A tryptophan set in a loop is the most distinctive residue of the site considered here, on the Gem-associated protein 7 homolog of Schizosaccharomyces pombe. The binder is a nanobody, and each round tries one mutation on the incumbent, the best design so far. All structures and outcomes reflect a computed picture of the interface, and none comes from an experiment.

Target sequence: MAENNKKSTAYIQRMRTLKFYQKMASARIPITVYLHDQREVKAEFGAIDSSESKLAVSNLQTDWGVINRAVIRTGDVVGIEYNLVQEEGEL

Starting nanobody: EVQLVESGGGLVQAGGSLRLFCAASGFTFSDSIMAWLRQAPGKRREWVATINTDGRPNYADSVKDRFTISRDNAKNTVSLQMNSLKPEDTAIYFCARYPADEIFDLSNPKVYWGQGTQVTVSS

Modelled complex:
């Protein structure tokens, strides 16, 4: 009986992580993606794969326009800033 | 080989309208994100509009509500309807292509564009 509780705890933590990503994707959370050459690009969070090697984004702001959907390599990324602060009202 | 040929440019008076066309060949058109860029004299090339593979458009703020991008996958064409033209819209307009569903290389994107078509808006 005790072994089932340990597996249940790890399962719960995994499910919380998946729910977090789902909430961020559904809210199209604004992000700033920092690159190695001190550049930054703005986008909205879409998804991240299980190995965290690829990041799917929407509305990627580039010098060549807005890319509605794009997948970028996380190896090209120095950091990601998530704008989780939202005021009441529309953004 | 990828070929993008723009047409429909010309001289038009302010407040007028013009429709640009882009004929595309050498790639799977329906799988590509298509766009219009423009370059005014002495300025950097800037983005104008993008149309996704599903037909959803996006516009630069400066042209929103005046320009309409559309695509015809049967004819492999992209068009740009430009209304309420202003002298600041004067530029060479380029049709551009980049493939959807590929990993986008932010350091060296694989964007192709044609030779462009001149649009001149007189006051």
């Amino acid at each position: 009986m005790a072994e089932n509780n340990k597996k249940s705890t790890a399962y719960i933590q995994r499910m919380r992580t998946l729910k977090f990503y789902q909430k961020m994707a559904s809210a199209r959370i604004p992000i700033t993606v920092y690159l190695h050459d001190q550049r930054e690009v703005k986008a909205e969070f879409g998804a991240i794969d299980s190995s965290e090697s690829k990041l799917a984004v929407s509305n990627l702001q580039t010098d060549w326009g807005v890319i509605n959907r794009a997948v970028i390599r996380t190896g090209d990324v120095v950091g990601i800033e998530y704008n989780l602060v939202q005021e009441e009202g529309e953004l | 080989e990828v070929q993008l040929v723009e047409s429909g440019g010309g001289l038009v008076q302010a407040g007028g309208s013009l429709r640009l066309f882009c004929a595309a060949s050498g790639f799977t058109f329906s799988d590509s994100i298509m766009a219009w860029l423009r370059q005014a004299p002495g300025k950097r090339r800037e983005w104008v509009a993008t149309i996704n593979t599903d037909g959803r458009p996006n516009y630069a703020d400066s042209v929103k509500d005046r320009f309409t991008i559309s695509r015809d996958n049967a004819k492999n064409t992209v068009s740009l309807q430009m209304n309420s033209l202003k002298p600041e819209d004067t530029a060479i307009y380029f049709c551009a292509r980049y493939p959807a569903d590929e990993i986008f290389d932010l350091s060296n994107p694989k964007v192709y564009w044609g030779q462009g078509t001149q649009v001149t808006v007189s006051s």

Residues are numbered sequentially along each chain, without an antibody numbering scheme.

## Round 1: Ile103Thr

Ile103Thr, in the binder's CDR3, leaves predicted binding unchanged. Neither the starting design nor this more polar variant can be placed reliably on the target, so there are no contacts to compare.

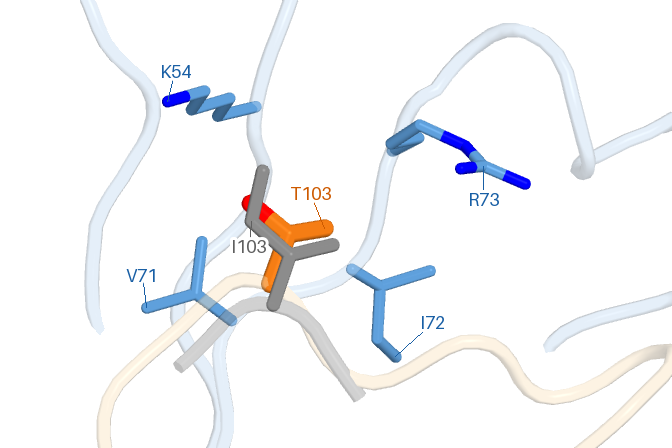
Ile103Thr near target Lys54, Val71, Ile72 and Arg73, with the old side chain gray, the new one orange and target residues blue. Each close-up shows one of several predicted models, with close polar atoms joined by dashes; the description keeps to bonds found in a majority of the models.

## Round 2: Asn52Gln

In CDR2, Asn52Gln is predicted to be harmless but brings no gain. The amide reaches one methylene farther, and the binding mode stays uncertain.

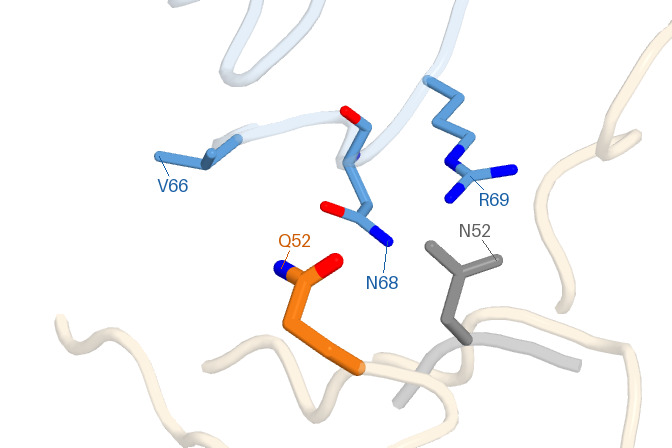
Asn52Gln beside target Val66, Asn68 and Arg69.

## Round 3: Ile103Val

Predicted affinity holds level with Ile103Val. A smaller hydrophobic side chain does no more than threonine to settle the nanobody on the target.

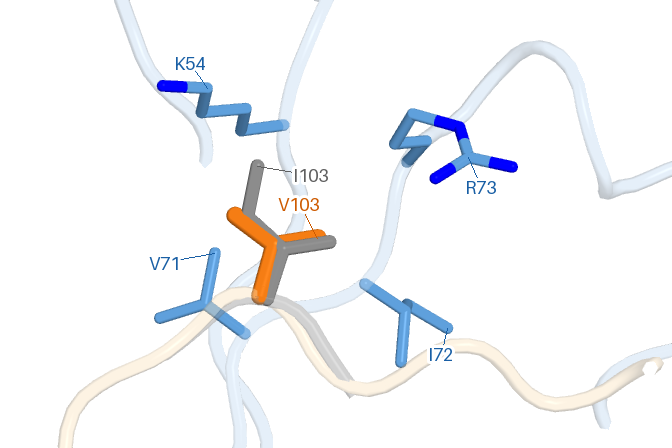
Ile103Val with target Lys54, Val71, Ile72 and Arg73.

## Round 4: Arg56Asp

Arg56Asp, a charge reversal in CDR2, makes no appreciable difference to predicted binding. The complex remains too poorly defined to interpret.

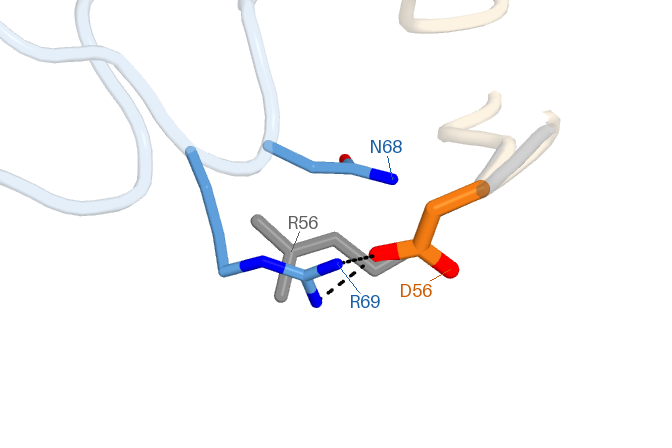
Arg56Asp near target Asn68 and Arg69, with the old binder overlaid on the new pose.

## Round 5: Ile33Tyr

The CDR1 mutation Ile33Tyr is predicted to be neutral. An aromatic ring here yields no dependable orientation, and the starting design remains the incumbent.

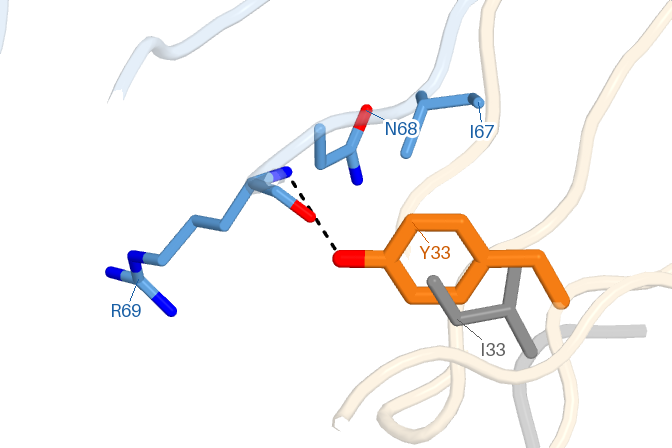
Ile33Tyr alongside target Ile67, Asn68 and Arg69.

## Round 6: Ser107Tyr

With Ser107Tyr in CDR3, predicted binding is stronger, and the mutation is carried forward. The nanobody now takes up a credible position. The tyrosine rests against target Leu35, His36, Asp37 and Asp76 and hydrogen-bonds to the backbones of His36 and Asp76. Serine also has a hydroxyl, but tyrosine carries it farther out on a broad ring, which probably lets it anchor the loop through packing and polar contacts together.

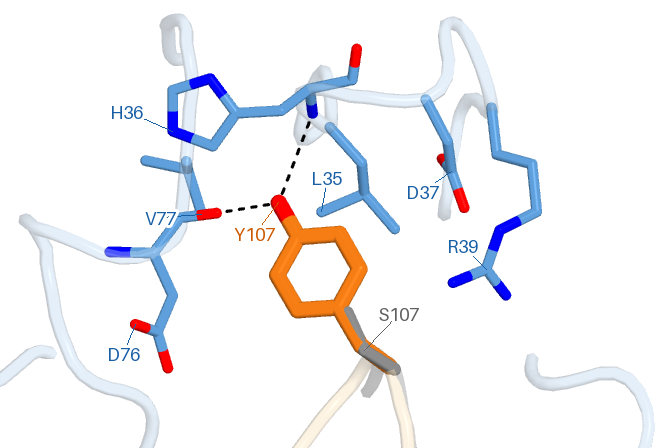
Ser107Tyr among target Leu35, His36, Asp37 and Asp76.

## Round 7: Ile103Thr

Tried on the new incumbent, Ile103Thr is predicted to be harmful. Both side chains lie against target Lys54, Val71 and Arg73, and threonine adds a hydrogen bond to Arg73. Although CDR2 gains contacts, binder Leu37 and Tyr98 lose their packing with target Trp64, and binder Leu106 loses its backbone hydrogen bond to target Arg39.

Valine and the aliphatic stems of lysine and arginine plausibly prefer a larger nonpolar partner. In round 1, there may have been no settled interface for this mutation to damage.

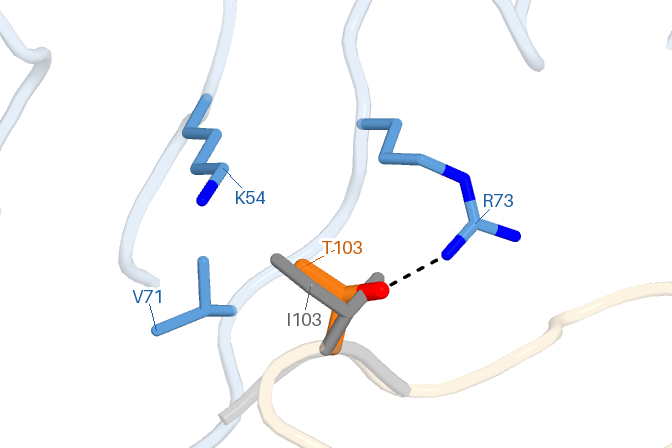
Ile103Thr against target Lys54, Val71 and Arg73.

## Round 8: Arg56Met

Arg56Met leaves predicted affinity where it was. Arginine and methionine each only graze target Asn68, suggesting that the positive charge contributes little.

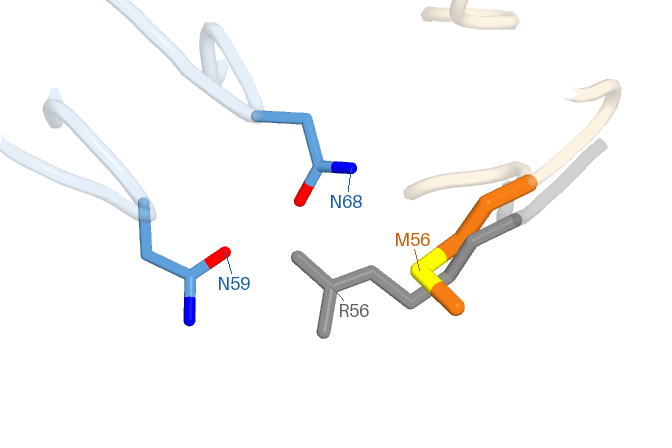
Arg56Met near target Asn59 and Asn68.

## Round 9: Asn58Trp

Asn58Trp, in CDR2, is predicted to be harmless, and the incumbent stands. Tryptophan leans on target Val66 just as asparagine does, so its extra bulk finds no new partner. Added packing by binder Ile33 and Thr50 brings no net benefit.

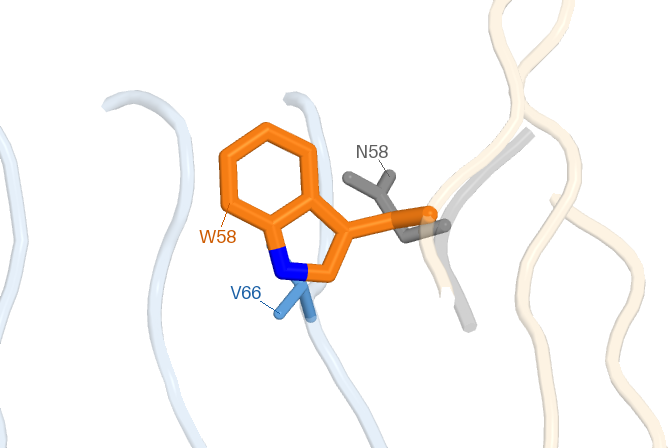
Asn58Trp beside target Val66.

## Round 10: Arg56Gln

Predicted binding is about the same with Arg56Gln. A glancing contact with target Asn68 becomes a hydrogen bond, but it comes from the binder's backbone and does not use the new amide. Packing around target Trp64 also shifts, without changing the outcome.

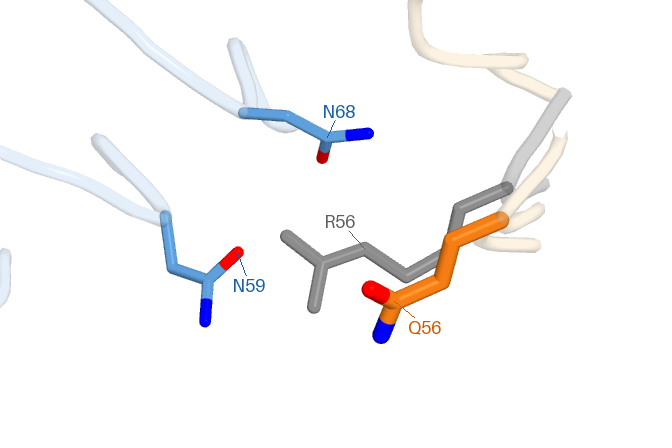
Arg56Gln with target Asn59 and Asn68.

## Round 11: Ile103Tyr

Ile103Tyr neither raises nor lowers predicted affinity, so isoleucine stays. Tyrosine preserves the packing against target Lys54, Val71 and Arg73 and adds a hydrogen bond to Lys54. Taken with threonine, this suggests that ample nonpolar surface matters more here than an extra hydrogen bond.

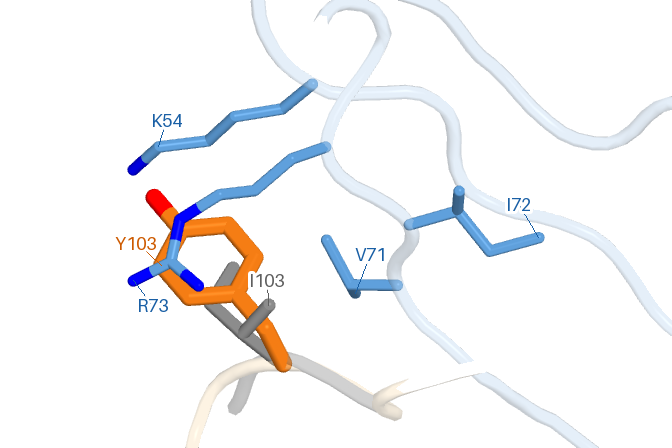
Ile103Tyr among target Lys54, Val71, Ile72 and Arg73.

## Round 12: Asn52Asp

Asn52Asp is predicted to be helpful and joins Tyr107 in the incumbent. Where asparagine simply rests against target Asn68, aspartate forms a hydrogen bond to it. Nearby, binder Asp54 gains a salt bridge with target Arg69, and binder Arg56 settles against Asn68. A carboxylate is a good acceptor for an amide, and added negative charge may also suit the neighborhood of Arg69.

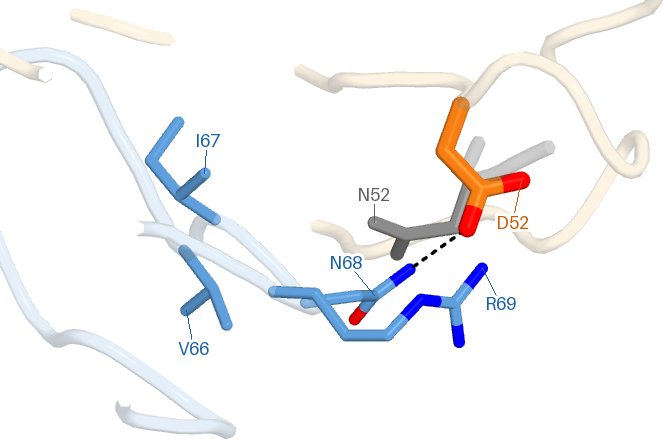
Asn52Asp facing target Val66, Ile67, Asn68 and Arg69.

## Round 13: Tyr107Ser

Predicted affinity falls with the reversion Tyr107Ser, and tyrosine is retained. Serine finds a hydrogen bond to target Arg39 but gives up the ring's packing and the bonds to the His36 and Asp76 backbones. Binder Ile103 and Phe104 lose some packing too, which supports the idea that Tyr107 steadies the rest of CDR3.

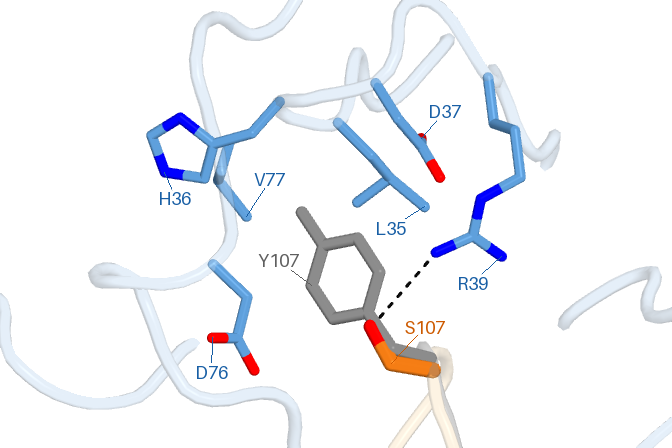
Tyr107Ser with target Leu35, His36, Arg39 and Asp76.

## Round 14: Tyr98Leu

The CDR3 mutation Tyr98Leu is predicted to be harmless, though it does not displace the incumbent. Leucine maintains contact with target Trp64 and Ile67 but cannot make tyrosine's hydrogen bond to the Trp64 backbone. Hydrophobic contact may be the main requirement, although a new salt bridge between binder Asp105 and target Arg73 could mask a loss.

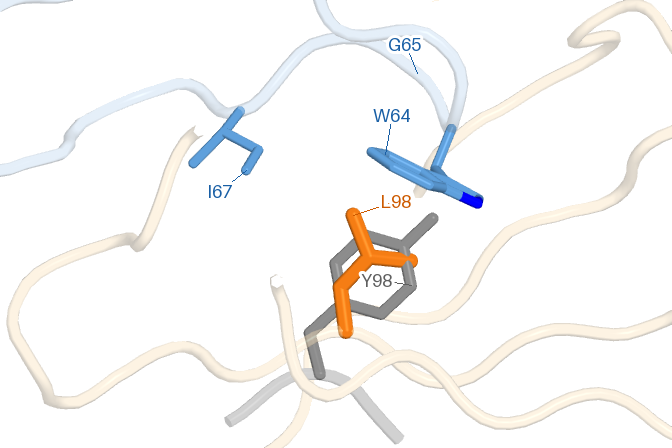
Tyr98Leu next to target Trp64, Gly65 and Ile67.

## Round 15: Glu102Met

With Glu102Met in CDR3, predicted binding is weaker, so glutamate stays. Glutamate only brushes target Val71, whereas methionine pairs with it through a backbone hydrogen bond, and other polar contacts appear elsewhere. However, binder Tyr98, Ile103 and Phe104 lose packing against target Trp64, Val71 and Ile67, respectively. The residue's own contacts do not explain the decline, which may come from this loosening of its neighbors.

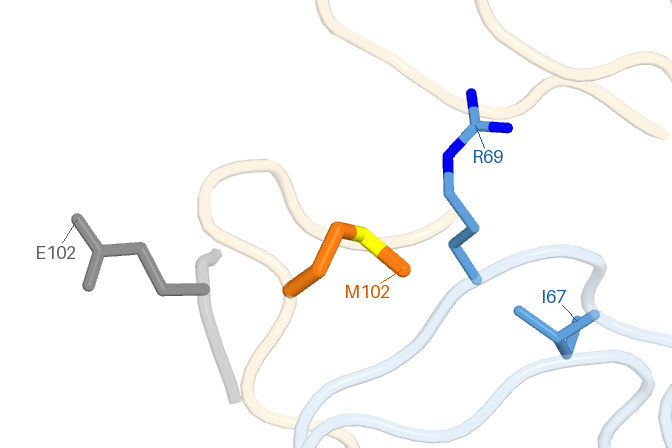
Glu102Met near target Ile67 and Arg69.

## Round 16: Phe104Trp

Predicted affinity rises with Phe104Trp, and this CDR3 variant becomes the incumbent. Both residues contact target Leu60 and Ile67 and make a main-chain hydrogen bond with the Val71 backbone. The larger indole exchanges a contact with target Thr62 for one with Trp64, and probably fills this hydrophobic patch more completely.

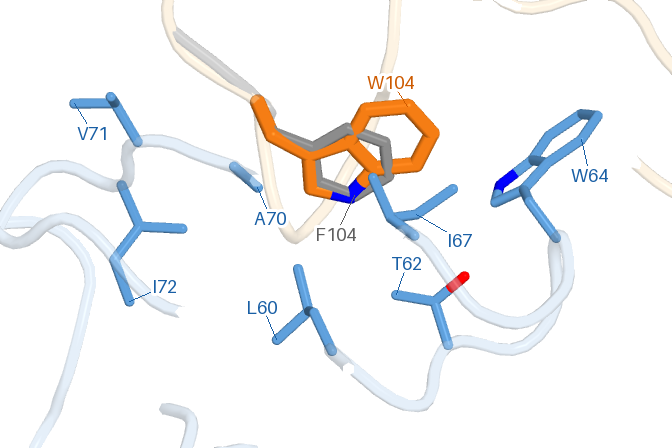
Phe104Trp among target Leu60, Thr62, Trp64, Ile67 and Val71.

## Round 17: Arg56Tyr

Arg56Tyr has no clear effect on predicted binding and is not kept. Tyrosine makes only marginal contact with target Asn68, where arginine sits more closely, and binder Asn58 loses its hydrogen bond to that residue. New contacts, including a salt bridge from binder Asp52 to target Arg69, may compensate.

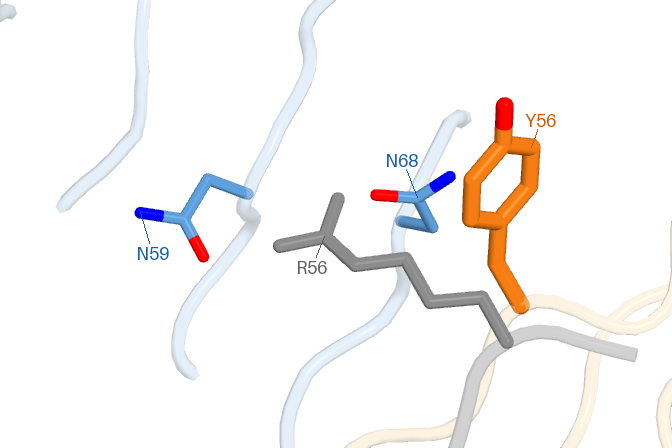
Arg56Tyr beside target Asn59 and Asn68.

## The resulting design

The best design overall carries Asn52Asp, Phe104Trp and Ser107Tyr. Its predicted binding is far stronger than that of the starting nanobody, although confidence in the modelled interface is only moderate.

Final sequence: EVQLVESGGGLVQAGGSLRLFCAASGFTFSDSIMAWLRQAPGKRREWVATIDTDGRPNYADSVKDRFTISRDNAKNTVSLQMNSLKPEDTAIYFCARYPADEIWDLYNPKVYWGQGTQVTVSS

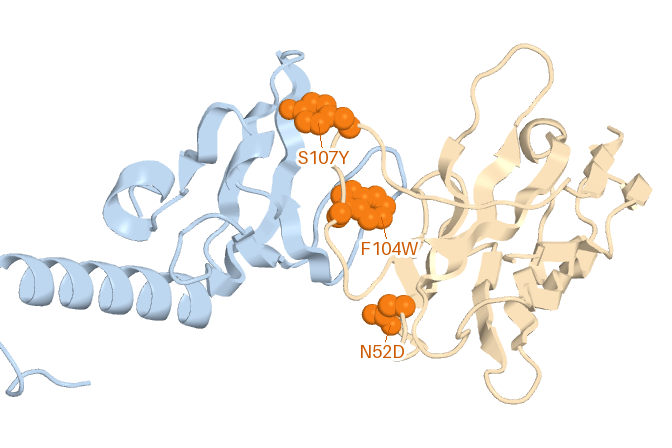
The whole final complex, with the target pale blue, the binder pale orange and the side chains changed from the start as orange spheres.

## What this target wants from a binder

The predictions favor large aromatic and nonpolar side chains in CDR3. Binder position 107 suits a tyrosine, which covers target Leu35 and bonds to the His36 and Asp76 backbones. Position 104 prefers tryptophan to phenylalanine against target Leu60, Trp64 and Ile67. Position 103 accepts isoleucine or tyrosine, and position 98 tyrosine or leucine. Target Trp64 is further enclosed by binder Leu37, Arg45, Trp47, Pro109, Val111 and Trp113, whose importance is untested.

In CDR2, the predictions favor aspartate at 52, bonded to target Asn68, with binder Asp54 paired to target Arg69. Position 56 tolerates varied side chains and position 58 tolerates tryptophan, without benefit in either case. The choices to avoid are serine at 107, threonine at 103 and methionine at 102. Each gains a hydrogen bond while packing is lost elsewhere, and each lowers predicted affinity.